Client: The target is a DUF5666 domain-containing protein from Acetobacteraceae: MNRRDNLALLPILAGLAATPAMAQRRGPHGGLLAGSAGHEVELVAETTNVRIYLIDHGRVAAPRAGDTARLAIQEGQANRTVNLAASGDAFVAALDTPIVAGARVVVSGRMPDGHTVQGRFVMP

The starting nanobody, numbered sequentially along its chain, is: QVQLVESGGGLVQAGGSLRLSCGASGTSFIILSMGWYRQASGKQRELVASITSNGDTYYADSVKGRFTISRDNAKNTVYLQMNSLKPEDTAVYYCKASVLEYGPLHSYWGQGTQVTVSS

Predicted starting complex, target first:
């Protein structure tokens, strides 16, 4: 009689439990992380501002000066777009109103090497 | 709100070690990541190392293998062990916490602690 001897049932349950509905990764700045291996985007949404970091093979890649990024935000029935300007190692913009929990957000931007990157998020 | 208190900075000779600590205090918050940033004179602030709530770590290339970030969840404290220090590590080091309060993510910063590495 050993609880670990019953772990044969846990691999089956763990396989079923390994598909949680809303698993979203976190990036080095505590924001939401999405994208493909080696080309990721991190969305950091604060009360009065939003930032997007480009992540190239696990490292922050500074955007090219003059580049922009875009946030497409769906809050219930409402839609809005936020354009972000390159500043230092991020794209940044002020927010007139915070992005609400449950909002669906699509981020698009351009790596310094010219490749586009997108990320899809559900705001927590 | 969250307050961050840093300690452990100072003057050290090249090749030496320092351990920075940063304690977070406050009410009702979830820390999603804590990390260390540094700003050398005349340069932009850069990420040095961060650790997420699930234990994932990130390091700048310039410190990988020399610096180790760790945390003590019982004390809400993050540490940066800095070994094999070089003069180019000289900077003000800032602790940052990224937290989820009611609503969006919030960033909190410490006041900074000076690290000076002499040759």

Consultant: All structures and binding effects here are computed, with nothing measured.

Client: What happens on changing the binder's leucine 105 to phenylalanine?

Consultant: Predicted affinity falls. In CDR3, Leu105 rests against target Gly30 and shares a backbone hydrogen bond with target Ala45. The variant has no reliable placement, so the ring may fit poorly in this version of the loop.

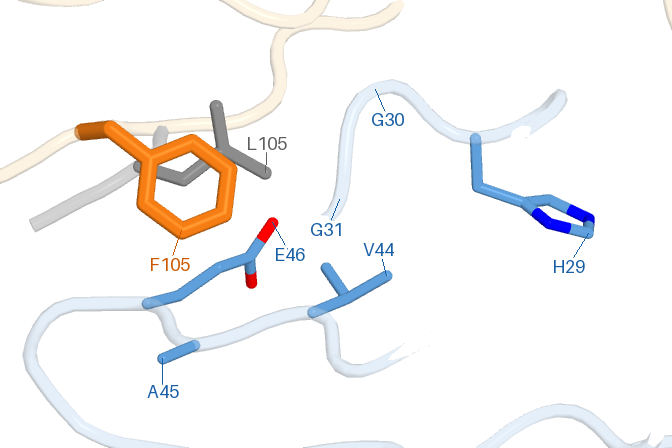
Leucine 105 to phenylalanine, overlaid on the reference near target Gly30 and Ala45, with the old side chain gray, the new orange and the target blue. Each close-up shows one of several predicted models, with close polar atoms joined by dashes; the text counts only contacts that most of the models share.

Client: And tyrosine 58 to tryptophan, serine 98 to glutamine, proline 104 to lysine and serine 107 to lysine?

Consultant: Together they lower predicted affinity. Tyr58 in CDR2 hydrogen-bonds to the target's Arg26 backbone and covers its Gly27 and Pro28. In CDR3, Ser98 bonds to the target's His29 backbone, Pro104 touches its Glu46 and Thr47, and Ser107 bonds to that glutamate. The replacements are all larger and leave the docking uncertain, with no single culprit.

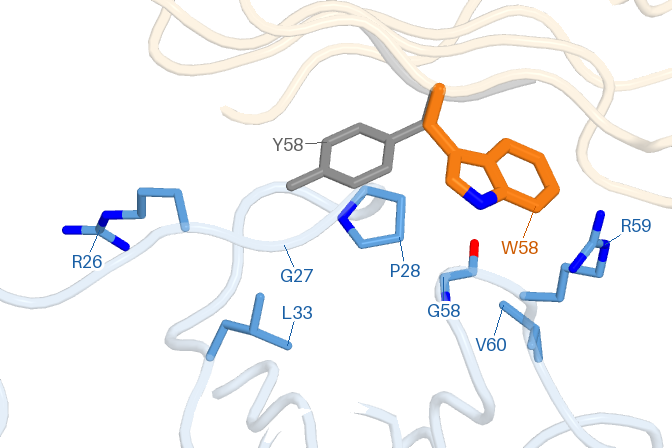
Tyrosine 58 to tryptophan, overlaid near target Arg26, Gly27 and Pro28.

Client: Serine 107 to threonine alone?

Consultant: Predicted affinity drops, and the complex becomes uncertain. Threonine keeps a hydroxyl, but its added methyl might hinder the hydrogen bond to target Glu46.

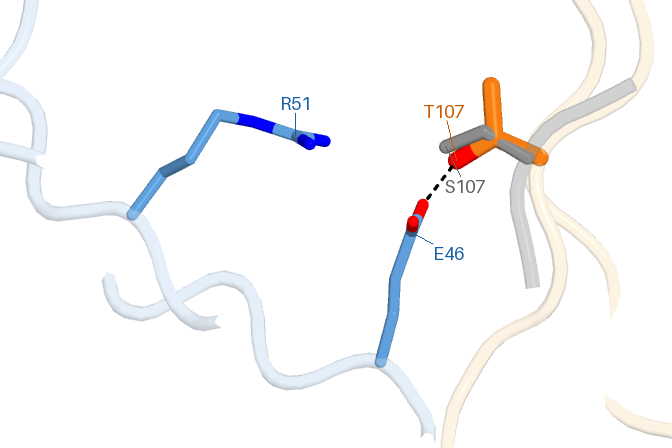
Serine 107 to threonine beside target Glu46 and Arg51.

Client: How about threonine 52 to isoleucine, tyrosine 58 to leucine, serine 98 to aspartate and serine 107 to lysine?

Consultant: Predicted affinity falls, with no dependable docking. Thr52 in CDR2 only grazes target Gly27, but the other three positions lose hydroxyls where the reference makes hydrogen bonds. Any of them could matter.

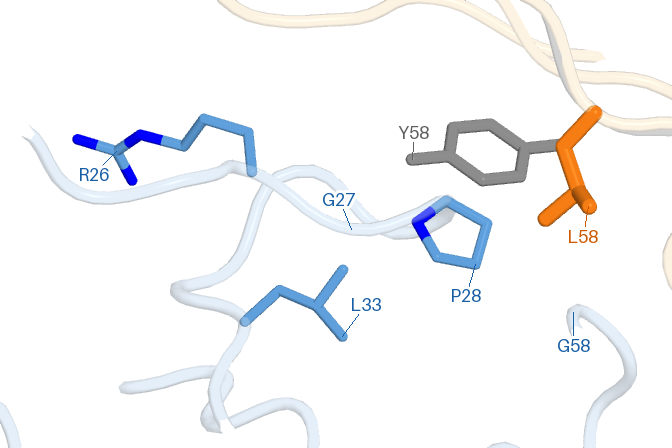
Tyrosine 58 to leucine, overlaid near target Gly27 and Pro28.

Client: Serine 33 to glycine?

Consultant: Predicted affinity goes down. Ser33 in CDR1 lightly brushes the target loop from Pro28 to Gly30. The variant's placement is unclear; glycine may leave a gap or loosen CDR1.

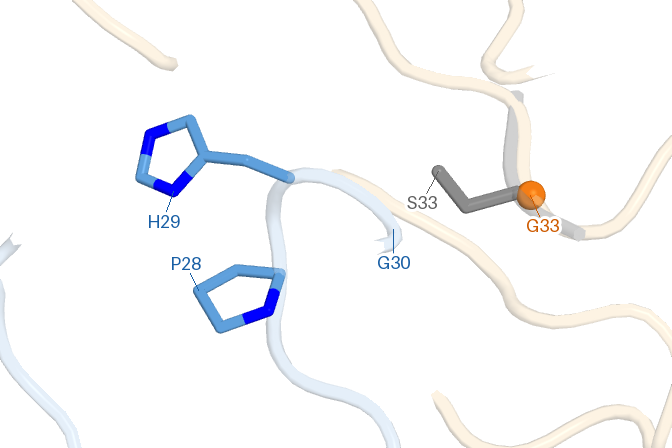
Serine 33 to glycine, overlaid near target Pro28, His29 and Gly30.

Client: Serine 53 to asparagine, tyrosine 58 to leucine and proline 104 to glycine?

Consultant: This variant lowers predicted affinity and cannot be placed reliably. Ser53 in CDR2 has no lasting contact, so losing the two rings that touch the target seems the likelier cause.

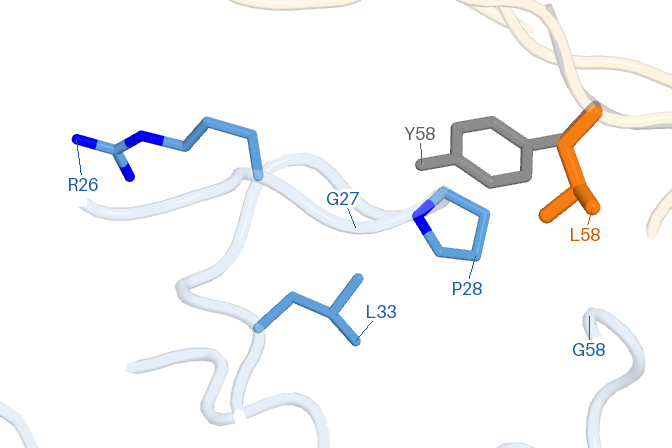
Tyrosine 58 to leucine, overlaid beside target Arg26 and Pro28.

Client: Serine 98 to asparagine?

Consultant: Predicted affinity holds about level. Asn98 keeps the bond to the target's His29 backbone and also leans against that residue. Binder Leu32 and Leu105 gain contacts, but Tyr58 loses its hydrogen bond, perhaps cancelling the benefit. The starting design remains the reference.

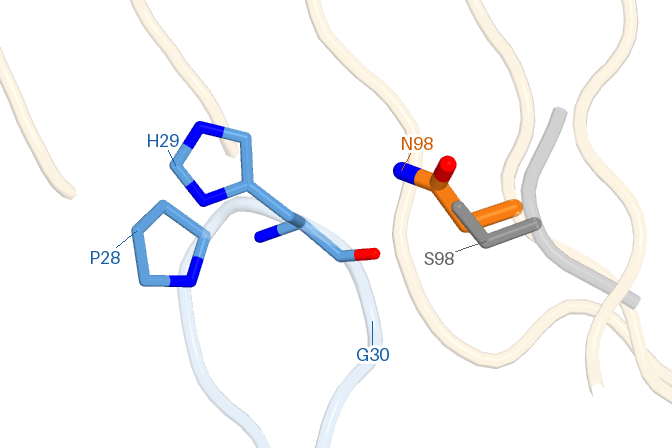
Serine 98 to asparagine beside target His29.

Client: Serine 33 to alanine?

Consultant: Predicted affinity rises sharply, making this the reference. Ala33 still touches the target loop only lightly, now including Gly27, and binder Leu105 gains contact with target Val44. That hardly explains so large an effect. Possibly a methyl fills the space without having to bury a hydroxyl.

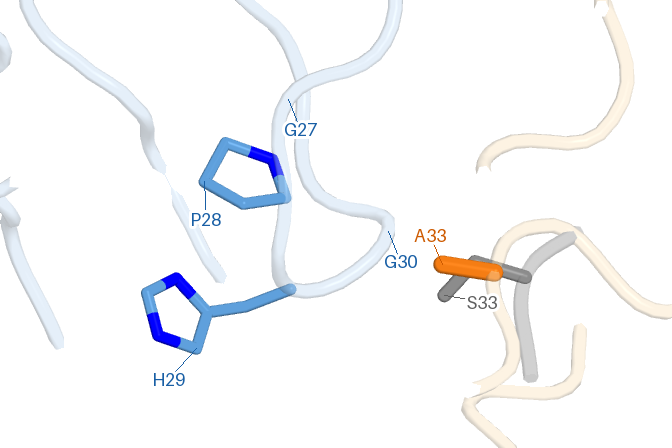
Serine 33 to alanine beside target Gly27 through Gly30.

Client: Leucine 32 to asparagine, serine 50 to tryptophan, threonine 52 to proline and leucine 105 to phenylalanine?

Consultant: Predicted affinity falls steeply, and no trustworthy complex emerges. Leu32 in CDR1 lies against target Arg26, while Ser50 in CDR2 nestles against target Pro28 and bonds to its backbone. Tryptophan could crowd that spot and proline could distort CDR2, but the effects are inseparable.

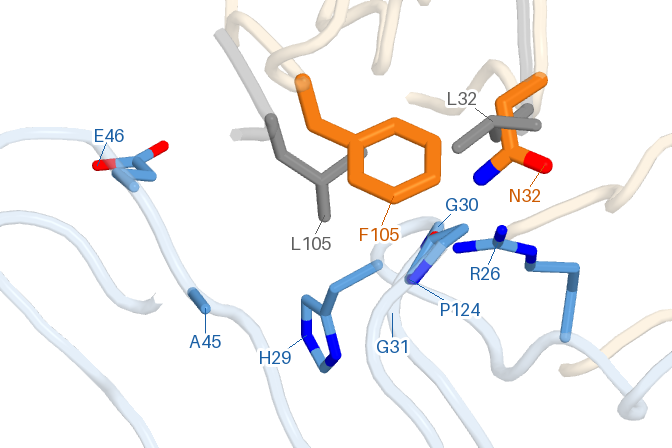
Leucine 105 to phenylalanine and leucine 32 to asparagine, overlaid near target Arg26, Gly30 and Ala45.

Client: Serine 50 to aspartate, tyrosine 58 to tryptophan, proline 104 to valine and serine 107 to aspartate?

Consultant: There is a large fall in predicted affinity, with the docking unresolved. All four positions touch the target in the reference. Asp50 would put a charge against target Pro28, and Asp107 might repel target Glu46.

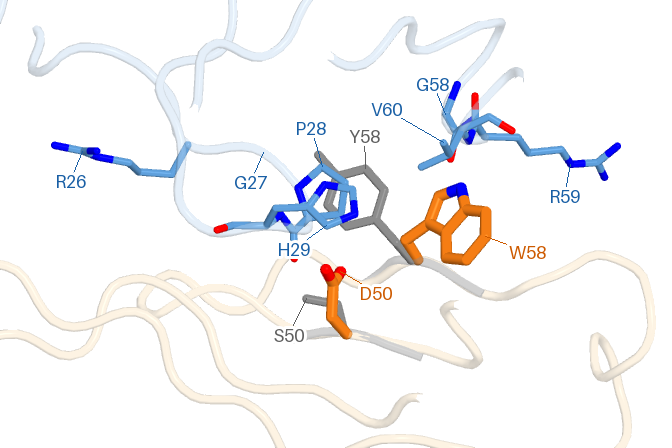
Tyrosine 58 to tryptophan and serine 50 to aspartate, overlaid near target Pro28.

Client: Proline 104 to leucine?

Consultant: Predicted affinity is essentially unchanged, and the reference stays. Leucine only skims target Thr47, where proline pressed against both Glu46 and Thr47. Binder Leu105 trades its backbone bond to target Ala45 for contact with Glu46. The proline appears dispensable.

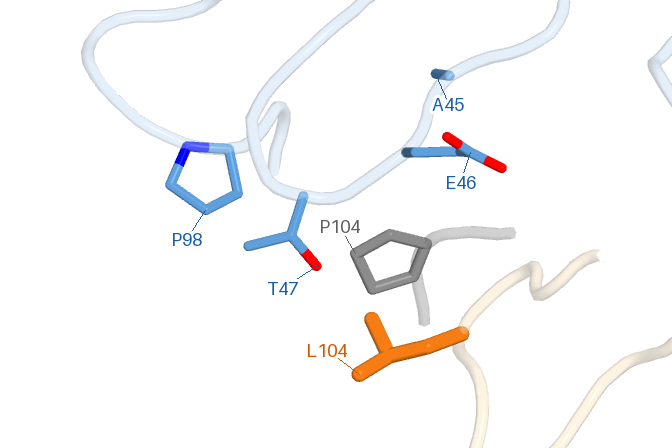
Proline 104 to leucine near target Glu46 and Thr47.

Client: Glutamate 101 to leucine, proline 104 to leucine and leucine 105 to phenylalanine?

Consultant: Predicted affinity rises, and this becomes the reference. Neither new CDR3 leucine holds a contact, but Phe105 spreads over target Gly30, Val44 and Glu46. The backbone bond to target Ala45 is absent, and Ser107 loses its bond too. Since phenylalanine alone lowered the starting design's predicted affinity, its fit may depend on Ala33 or the altered loop.

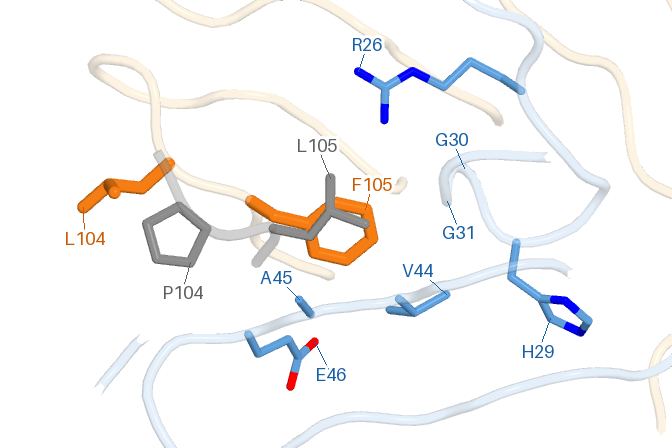
Leucine 105 to phenylalanine and proline 104 to leucine near target Gly30, Val44 and Glu46.

Client: Leucine 32 to glutamate?

Consultant: Predicted affinity declines. Glu32 forms a salt bridge with target Arg26, replacing leucine's contacts with Arg26 and Gly30. The binder shifts, gaining some contacts, but Ser50 no longer sits snugly on target Pro28, nor Phe105 on target Glu46. Nonpolar fit seems worth more here than charge pairing.

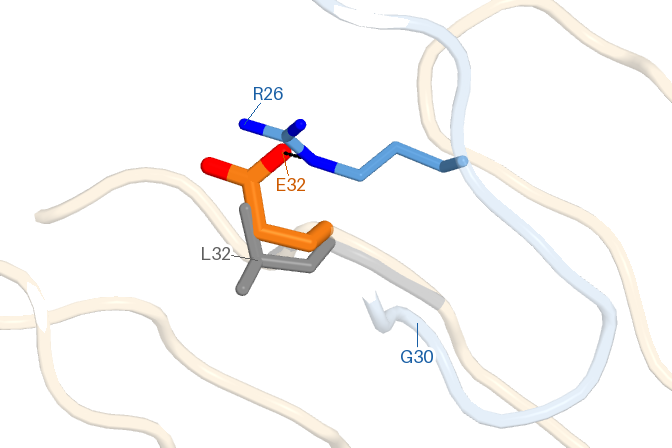
Leucine 32 to glutamate beside target Arg26 and Gly30.

Client: Tyrosine 102 to arginine?

Consultant: Predicted affinity scarcely moves, so the reference stands. Neither side chain at this CDR3 position keeps contact with the target.

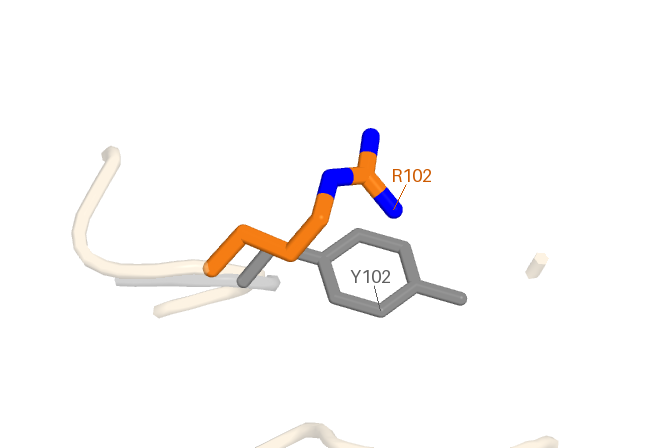
Tyrosine 102 to arginine, with no target residue close enough to draw.

Client: Isoleucine 30 to threonine, serine 98 to glycine, leucine 100 to glutamine and leucine 104 to tyrosine?

Consultant: Predicted affinity climbs, giving a new reference. Tyr104 reaches target Thr47 and Pro98, which leucine did not hold, and Ser107 bonds to target Glu46 through both side chain and backbone. Gly98 gives up the bond to target His29, while binder positions 30 in CDR1 and 100 in CDR3 stay off the target. The tyrosine's broad ring plausibly contributes, though its share is unknown.

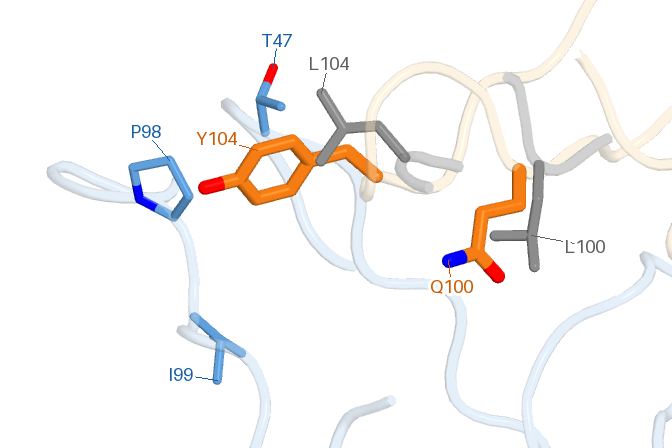
Leucine 104 to tyrosine and leucine 100 to glutamine near target Thr47 and Pro98.

Client: Alanine 33 to serine, asparagine 54 to glutamate, tyrosine 104 to leucine and histidine 106 to valine?

Consultant: Predicted affinity plunges. Ser33 brushes less of the target loop, Leu104 loses the ring's contacts, and Val106 in CDR3 loses a faint touch on target Glu46. Glu54 in CDR2 merely grazes target Gln24 and Arg25. Binder Leu32 also leaves target Gly30, and framework Tyr37 loses a hydrogen bond to target His29. Undoing Ala33 is a likely contributor, given its earlier effect alone.

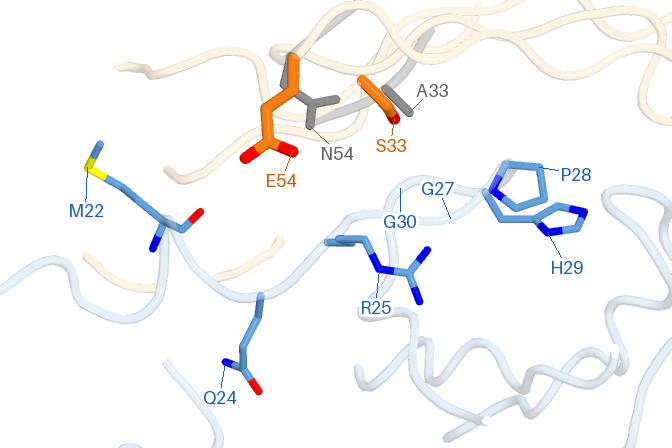
Alanine 33 to serine and asparagine 54 to glutamate near target Gln24, Arg25 and His29.

Client: Serine 107 to alanine?

Consultant: Predicted affinity falls. Both hydrogen bonds to target Glu46 give way to a glancing contact, suggesting that the hydroxyl also holds the backbone in place.

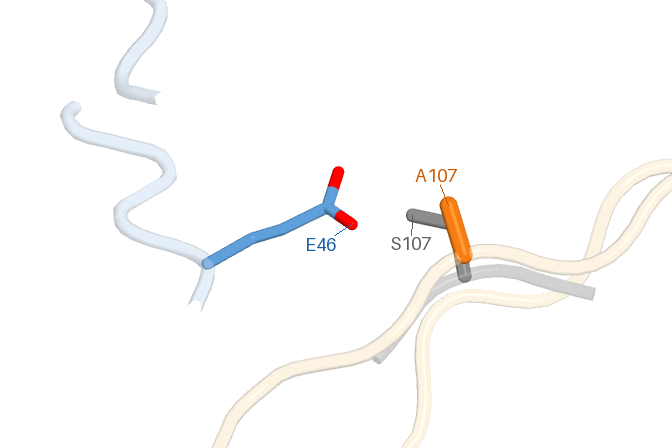
Serine 107 to alanine beside target Glu46.

Client: Alanine 33 to glutamate, serine 50 to tyrosine and serine 53 to tyrosine?

Consultant: Predicted affinity drops heavily, leaving no credible placement. Ala33 and Ser50 sit by target Pro28, and Ser53 just reaches target Arg26. Larger side chains probably crowd this loop, though none is tested separately.

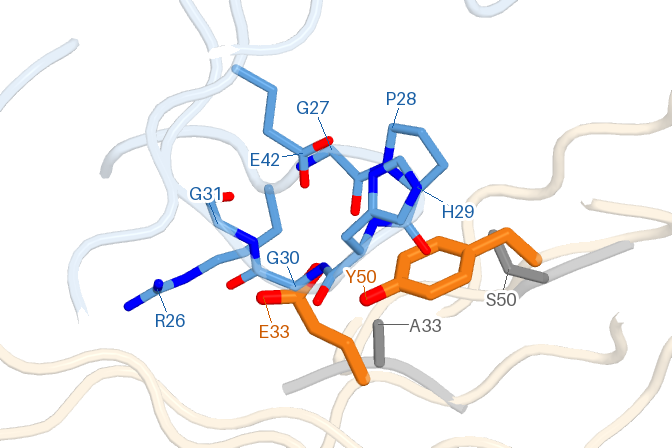
Alanine 33 to glutamate and serine 50 to tyrosine, overlaid near target Pro28 and His29.

Client: Which design comes out best overall?

Consultant: The one carrying Thr30, Ala33, Gly98, Gln100, Leu101, Tyr104 and Phe105. Its interface is confidently modelled, and its predicted affinity is far above the start's: QVQLVESGGGLVQAGGSLRLSCGASGTSFTILAMGWYRQASGKQRELVASITSNGDTYYADSVKGRFTISRDNAKNTVYLQMNSLKPEDTAVYYCKAGVQLYGYFHSYWGQGTQVTVSS

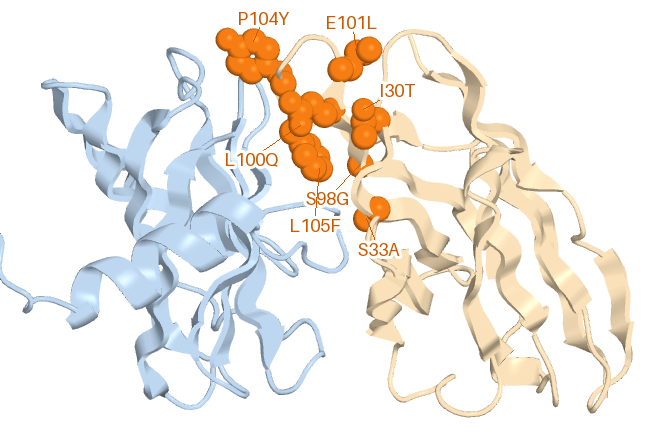
The final complex, target pale blue and binder pale orange, with changed side chains as orange spheres.

Client: What does this target want from a binder?

Consultant: The predictions favor a close fit around the target's loop from Arg26 to Gly30. On the binder, that means small, nonpolar Ala33, hydrophobic Leu32, and hydrogen bonds from Ser50, Tyr58 and Tyr37. Thr52 adds contact with target Arg26, and framework Asp61 pairs with target Arg59, though that pair is untested.

In CDR3, they favor Ser107 bonding to target Glu46 and, in this combination, aromatic rings at 104 and 105, covering target Thr47 and Pro98, and Gly30, Val44 and Glu46, respectively. Binder positions 98 and 102 appear more tolerant.

They disfavor glycine or serine at binder position 33, glutamate at 32, and threonine or alanine at 107. Bulk or charge at 33 and 50, and replacing Tyr58, also look risky, although that evidence comes only from combined changes.